How does a binder cover a greasy patch without stranding the polar groups around it? That was the problem posed by this site on the ribosomal silencing factor RsfS from Calditerrivibrio nitroreducens, where aliphatic and aromatic side chains lay among charged residues and exposed loop backbone.

The target sequence was: MIEEVLRKIKEKLLEKMAENVVIYKIKEVSSIADYLIICTGNSDTHIKSLADYAEEVCKEQNLTKLKDEGYGISRWVCIDFGSILIHIMGKQEREYYKLESIWGACDKVEV

The starting binder was a 113-residue nanobody: QVQLQESGGGLVQAGGSLRLSCAASGNTLYLDDLGWYRQAPGKEREFVAAIISGGVIKYADSVKGRFTISRDNAKNTVYLQMNSLKPEDTAVYYCASLLWNYWGQGTQVTVSS

Backbone model:
């Protein structure tokens, strides 16, 4: 069930040319989510577009958006769909902030 | 929303110590990870240390053994104890929760030789 939802999100992001889409299972260390999806967009416009597509897929899967950050002029958008957090980052920002150095010990989800 | 406020920065001589604090306020139920990042003039912002719910602690290699992160959940405050400071540690230190892209305004640490 959740694996199918994660797969649909990943497939849509890849279809829309997101780079390096990775899913971490963070349930054991997080109090507010079960899964963290990180992907890369190549421009501000592309990042916003990926966020919109992620929202469409999540809406189709009956997930309610609880919160978002960064939808303005930003190289980093973060969206909360309850058990799933989605981060869409520019390549430079993803490498610079090293979000995955914090979460890299968590299991990756292959879907 | 959530606000992060750093304090405890200042000027210190090499070999000295400082303790930084990061107080979180607002809807702190969204604070799952808290950490410290720093940015030196002309350099990229870099990870320093983080503490995650459940007690998981991570350090950058450059600060291991010298810096200690701790958390007081009752006060929603994270501390960074910085010992054996070097001029290379000079930077603006930011408190952050990356899971939600929350950042403080930063506190300056200057280590003189």
């Amino acid at each position: 069930m959740i694996e199918e939802v994660l797969r649909k999100i990943k497939e849509k992001l890849l279809e829309k040319m997101a780079e390096n889409v990775v899913i971490y299972k963070i349930k054991e260390v997080s109090s507010i989510a079960d899964y963290l999806i990180i992907c890369t967009g190549n421009s501000d416009t592309h990042i916003k577009s990926l966020a919109d597509y992620a929202e469409e897929v999540c809406k189709e899967q009956n997930l309610t958006k609880l919160k978002d950050e960064g939808y303005g002029i930003s190289r980093w958008v973060c969206i909360d769909f309850g058990s799933i957090l989605i981060h869409i980052m520019g390549k430079q920002e993803r490498e610079y902030y090293k979000l995955e150095s914090i979460w890299g010990a968590c299991d990756k989800v292959e879907v | 929303q959530v606000q992060l406020q750093e304090s405890g920065g200042g000027l210190v001589q090499a070999g000295g110590s400082l303790r930084l604090s990061c107080a979180a306020s607002g809807n702190t139920l969204y604070l799952d990870d808290l950490g410290w990042y720093r940015q030196a003039p002309g350099k990229e912002r870099e990870f320093v240390a983080a503490i995650i719910s459940g007690g998981v602690i991570k350090y950058a290699d450059s600060v291991k053994g010298r810096f200690t992160i701790s958390r007081d959940n009752a006060k929603n405050t994270v501390y960074l104890q910085m010992n054996s400071l070097k001029p290379e540690d000079t930077a603006v230190y930011y408190c952050a929760s990356l899971l939600w892209n929350y950042w403080g305004q930063g506190t300056q640490v200057t280590v003189s030789s």

All structures and binding effects here were predicted by computation, and none was measured. Numbering runs sequentially along each chain, rather than by an antibody scheme. Each round was compared with the best design so far, which we will call the reference.

With the starting design as the baseline, D32V in CDR1 greatly raised predicted affinity. The start had no dependable binding pose, whereas the new Val32 rested against target Ile32. Plausibly, a hydrocarbon side chain suited that neighbour better than a carboxylate, which is costly to strip of water. This variant became the reference.

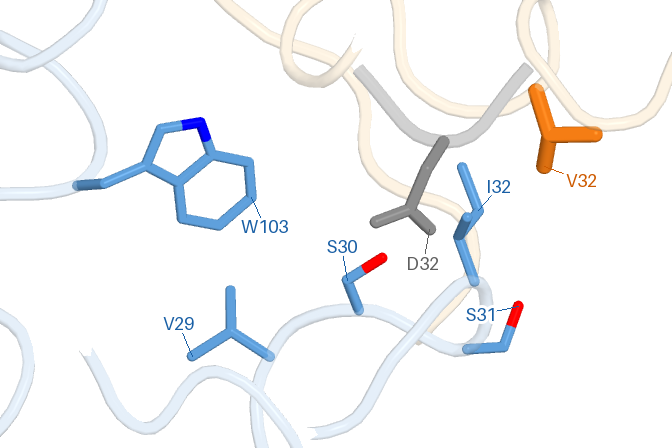
D32V is shown near target Val29, Ser30, Ile32 and Trp103, with the old side chain gray, the new one orange and target residues blue. Each close-up shows one of several predicted models, with close polar atoms joined by dashes; the description keeps to bonds found in a majority of the models.

Given A50H in CDR2, the second variant was expected to fall far short of the reference in binding. The binder's small Ala50 had touched target Ile102, and with histidine no convincing pose emerged. Perhaps there was too little room for a ring.

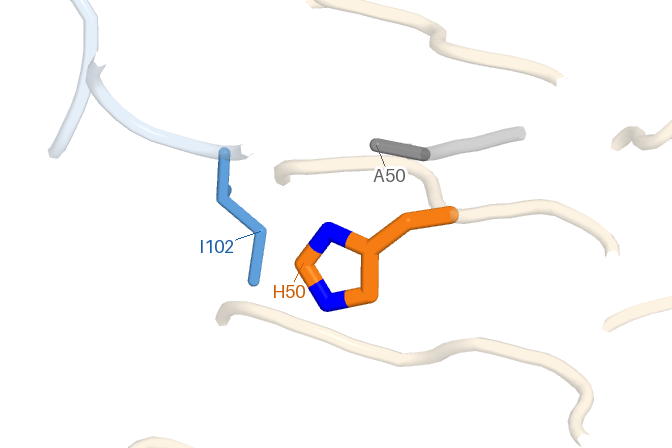
A50H is shown beside target Ile102.

Round three paired D33Y in CDR1 with A50I and, we note, sharply weakened predicted affinity. Binder Asp33 had hydrogen-bonded to target Ser30 and leaned on target Ile32, while binder Ala50 met target Ile102. The variant could not be placed reliably. Both replacements added bulk, and either could have been responsible.

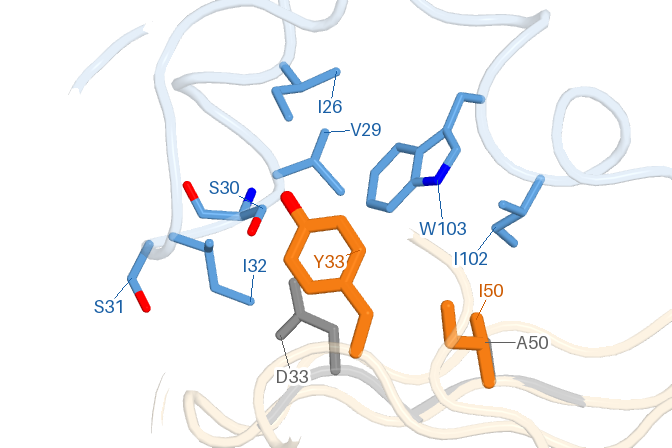
D33Y and A50I are laid onto the earlier pose, near target Ser30, Ile32 and Ile102.

Under K58R in CDR2 with L98R and L99F in CDR3, interaction was predicted to be strongly disfavoured. Binder Lys58 had contacted target Ile102, and binder Leu98 had met target Trp103 through packing and a backbone hydrogen bond. Binder Leu99 had nestled among target Ile26, Ile32, Leu36, Leu85 and Trp103. No trustworthy pose remained, possibly because charge or bulk disturbed these nonpolar contacts.

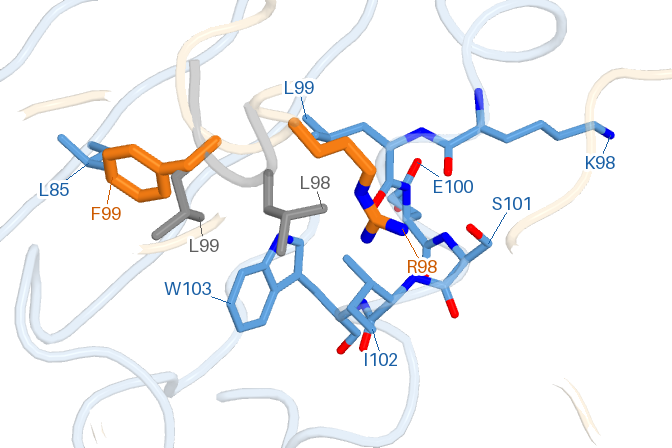
L99F and L98R are laid onto the earlier pose, near target Leu85, Ile102 and Trp103.

D33M and Y102F, within CDR1 and CDR3, heavily disfavoured modelled binding in round five. Binder Asp33 and Tyr102 had hydrogen-bonded to target Ser30 and Glu69, respectively. Each replacement removed side-chain oxygen, which may explain why the binder's placement became uncertain.

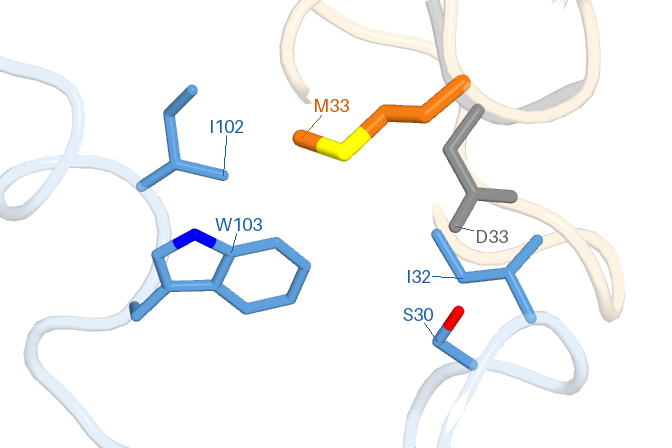
D33M is shown with target Ser30, Ile32, Ile102 and Trp103.

Against the reference, G54V in CDR2 with L99I greatly lowered predicted affinity. Binder Gly54 had no lasting target contact, but binder Leu99 had occupied the hydrophobic cluster, its backbone bonded to target His87. The variant found no clear pose. Both new side chains branch near the backbone, which might have strained either loop.

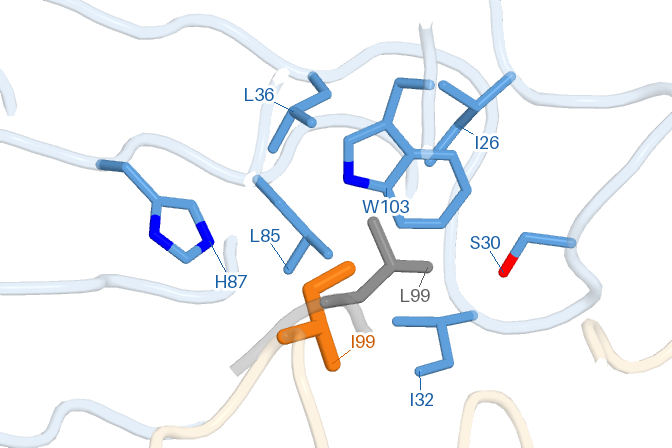
L99I is shown among target Ile26, Ile32, Leu36, Leu85, His87 and Trp103.

Given L29V in CDR1 and L98Q, the seventh variant was expected to bind far less well than the reference. The two binder leucines had rested on target Ile32 and Trp103, respectively. Shortening one and making the other polar may have eroded that packing, and the complex was no longer modelled with confidence.

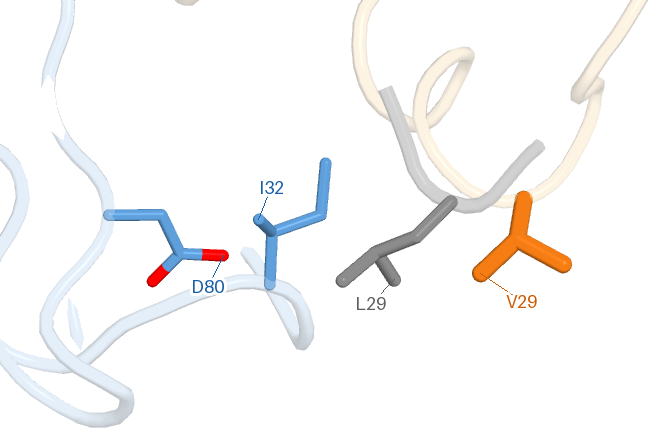
L29V is laid onto the earlier pose, near target Ile32 and Asp80.

Round eight combined A50V, L98Y and L99M, and severely weakened computed affinity. The original residues had met target Ile102, Trp103 and the cluster around Leu85. Although the replacements were broadly hydrophobic, no dependable pose survived, suggesting that shape mattered as well as greasiness.

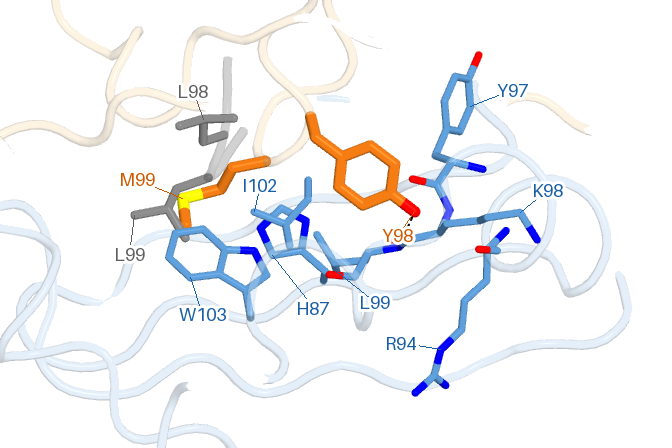
L99M and L98Y are shown near target His87, Tyr97, Ile102 and Trp103.

Under N101K in CDR3, interaction was predicted to be essentially unaffected. Like the asparagine, the lysine lay against target Glu69, Trp76 and Cys78, and it added a hydrogen bond to that tryptophan's backbone. However, the binder's framework Trp103 lost contact with target Trp76, perhaps cancelling the gain. The reference still carried D32V alone.

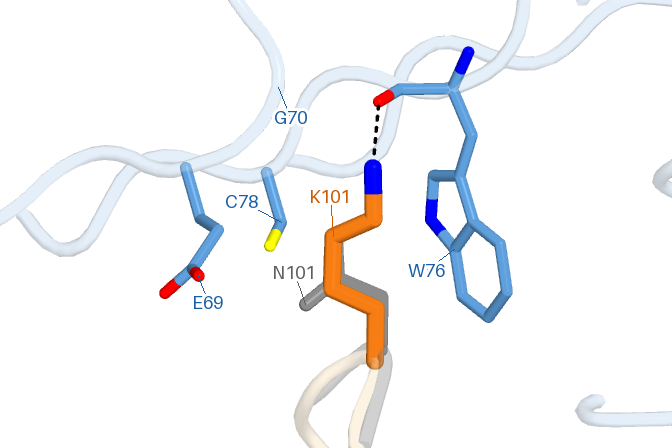
N101K is shown with target Glu69, Gly70, Trp76 and Cys78.

Y30R, L98A and N101W, within the binding loops, strongly disfavoured predicted binding in round ten. Binder Tyr30 had lain against target Lys67 and Asp80, hydrogen-bonding to the latter, while binder Leu98 and Asn101 met target Trp103 and the Trp76 patch. With no credible pose to inspect, the loss could not be traced to one replacement.

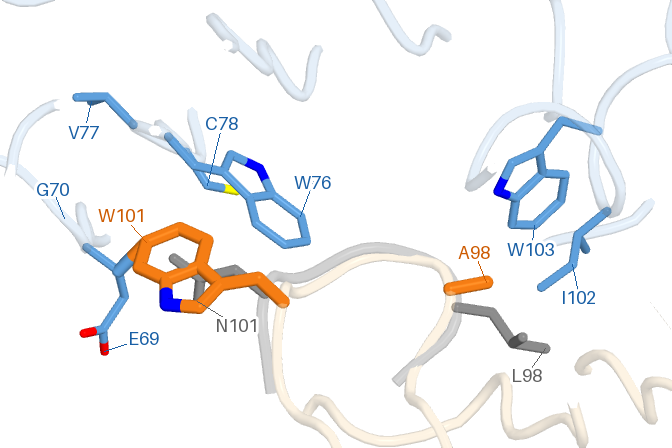
N101W and L98A are shown near target Glu69, Trp76, Cys78 and Trp103.

With the reference as the baseline, D33S alone greatly lowered predicted affinity. Serine kept neither the aspartate's hydrogen bond to target Ser30 nor its packing against target Ile32. Binder Leu99 and Asn101 also lost touch with target Ile26 and Glu69, although binder Leu98 gained target Ile102. Aspartate's reach and charge probably mattered, consistent with the tyrosine and methionine rounds.

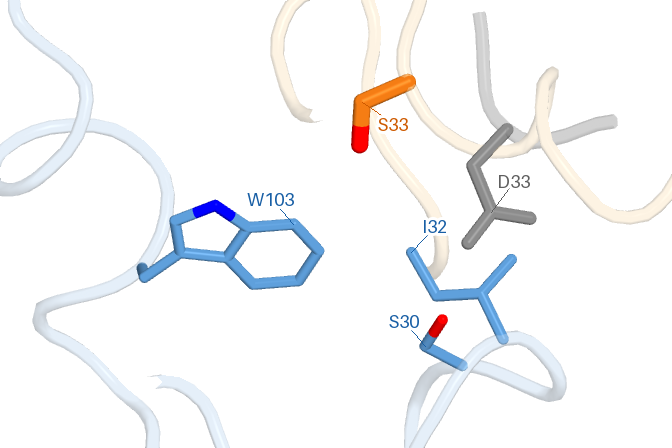
D33S is shown with target Ser30, Ile32 and Trp103.

Given S53G, L98F and L99I, the twelfth variant was expected to trail the reference badly in binding. Ser53, in the binder's CDR2, had hydrogen-bonded to both the backbone and side chain of target Ser31. Losing its hydroxyl, or reshaping the two leucines beside target Trp103, could explain the lack of a settled pose.

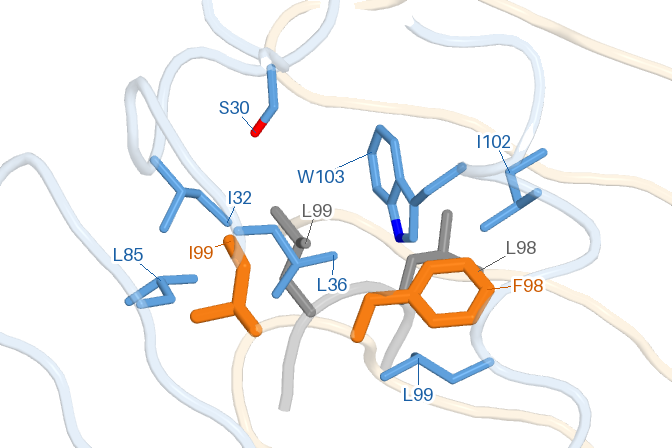
L99I and L98F are laid onto the earlier pose, near target Ile32, Leu36, Leu85 and Trp103.

In round thirteen, N101F sharply weakened predicted affinity. Phenylalanine kept the contacts with target Trp76 and Cys78 but gave up Glu69. Binder Trp103 also left target Trp76, while binder Gln39 gained a hydrogen bond to target Tyr96. Since lysine had been tolerated, this position seemed to need a polar tip.

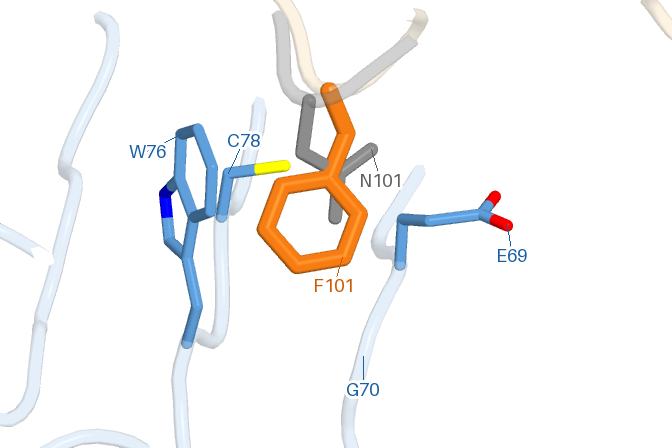
N101F is shown with target Glu69, Gly70, Trp76 and Cys78.

Under I52L and G54N, both in CDR2, interaction was predicted to be favoured. Binder Leu52 kept only target Val29, where isoleucine had also reached target Ser30 and Trp103. Unlike glycine, however, binder Asn54 packed against target Val29, bonded to it backbone to backbone, and hydrogen-bonded to the backbone of target Glu28.

Among other shifts, binder Val56 gained target Val29, while binder Leu29 and Asp33 slipped off target Ile32. The new backbone bonds may have outweighed the losses, though neither replacement was tested alone. Both entered the reference.

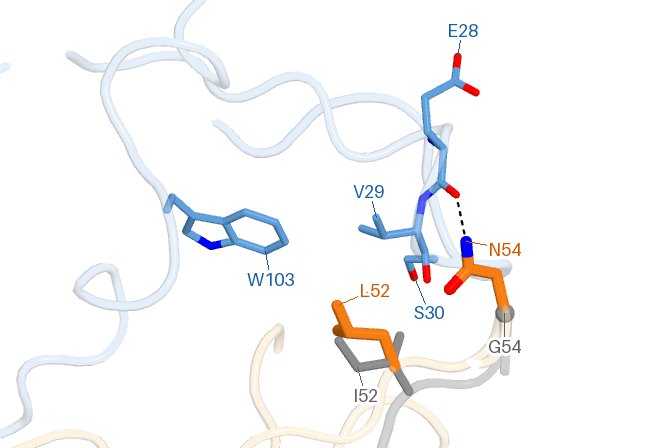
I52L and G54N are shown with target Glu28, Val29, Ser30 and Trp103.

N54K, L98G and N101R, within CDR2 and CDR3, favoured modelled binding in round fifteen. Binder Lys54 kept the backbone pairing with target Val29, bonded to the backbone of target Lys27 instead of Glu28, and lay along target Val29, Ser30 and Ser31. Binder Gly98 gave up leucine's contact with target Ile102 and made a backbone hydrogen bond to target Trp103.

Binder Arg101 retained target Trp76 and Cys78, reached target Glu69, and hydrogen-bonded to target Ser74 and the Trp76 backbone. Long, positively charged side chains plausibly suited these acidic neighbourhoods, packing with their stems and bonding with their tips. The credit belonged to the set, and all three were carried forward.

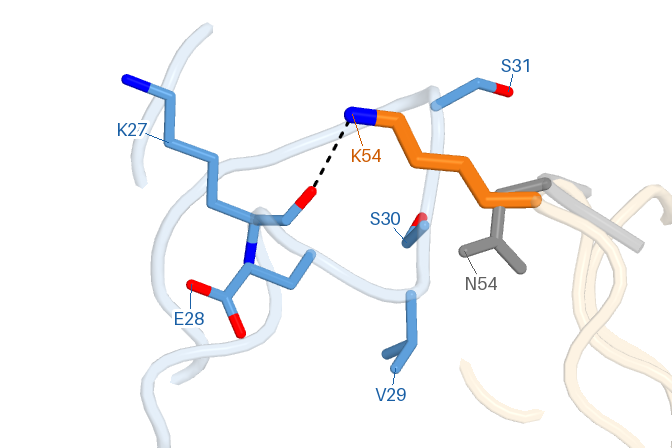
N54K is shown with target Lys27, Glu28, Val29, Ser30 and Ser31.

Against this new reference, Y30I in CDR1 with A96Y in CDR3 greatly lowered predicted affinity. Binder Ile30 kept none of tyrosine's contacts with target Ile32, Lys67 and Asp80. Binder Tyr96 pressed against target Trp76, Leu99 and Ile102, where alanine had only grazed Ile102, but binder Gly98 and Trp100 lost their hydrogen bonds to target Trp103 and Glu69. Either the missing tyrosine or a crowded CDR3 could have been the cause.

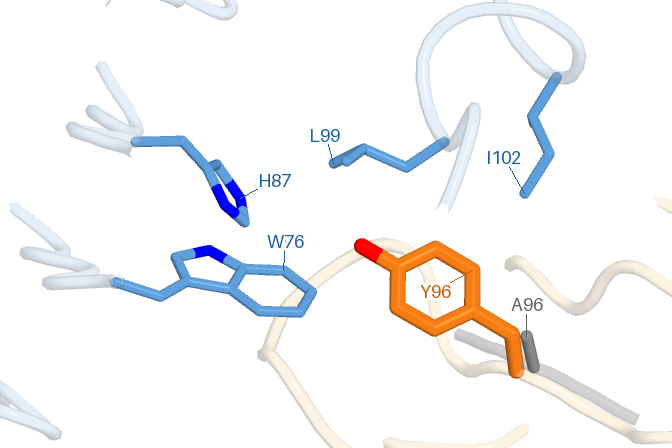
A96Y is shown with target Trp76, His87, Leu99 and Ile102.

Given G98S, the variant was expected to roughly equal the reference in binding. Serine lost glycine's backbone bond to target Trp103 and only brushed target Leu99 and Ile102. Contacts gained by CDR2 may have balanced those lost here and by binder Val32, Asp33 and Tyr37. The replacement was not kept.

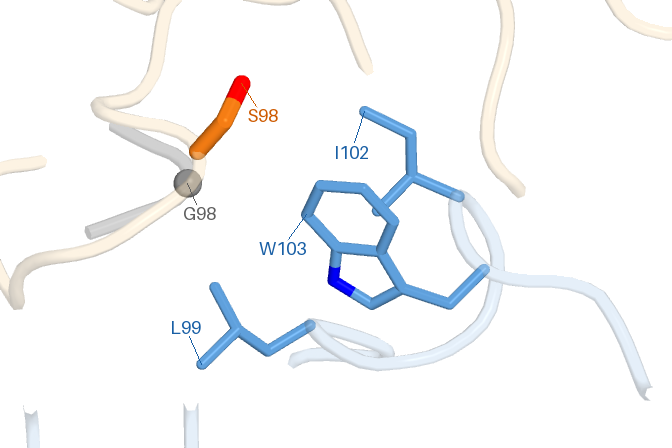
G98S is shown with target Leu99, Ile102 and Trp103.

The best design overall thus came from round fifteen, carried D32V, I52L, G54K, L98G and N101R, and was predicted to bind far better than the start, with a confidently modelled interface.

Its sequence was: QVQLQESGGGLVQAGGSLRLSCAASGNTLYLVDLGWYRQAPGKEREFVAAILSKGVIKYADSVKGRFTISRDNAKNTVYLQMNSLKPEDTAVYYCASGLWRYWGQGTQVTVSS

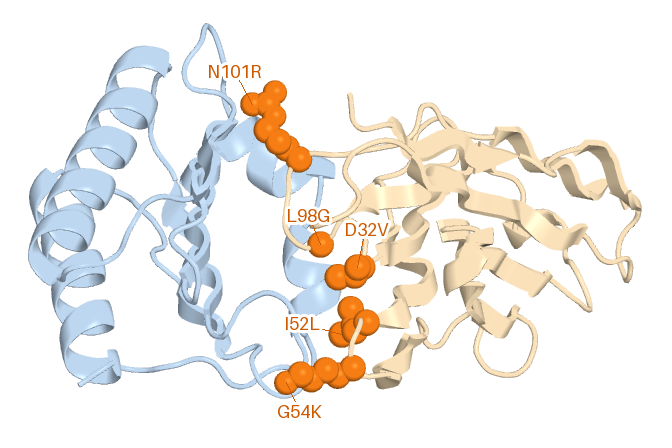
The whole final complex is shown with the target pale blue, the binder pale orange and the side chains that differ from the start as orange spheres.

So what did this target want? The predictions favoured a closely fitted nonpolar centre, with binder Val32 against target Ile32, binder Leu99 among target Ile32, Leu85 and Trp103, and a small binder Ala50 beside target Ile102. Binder Trp100 spanned the target strands bearing Glu69 and Asp80, and the framework's Tyr37, Glu44, Arg45 and Phe47 met the target from Tyr96 to Ile102, although none of these binder residues was varied.

Around that centre, they favoured hydrogen bonds from binder Tyr30, Asp33 and Ser53 to target Asp80, Ser30 and Ser31. They also favoured long basic side chains at binder positions 54 and 101, in combination with leucine at 52 and glycine or serine at 98.

The clearest things to avoid in the binder were aspartate at 32, serine at 33, histidine at 50 and phenylalanine at 101. Every variant that replaced binder Tyr30 or Leu99 was also predicted to bind far worse, though always alongside other replacements.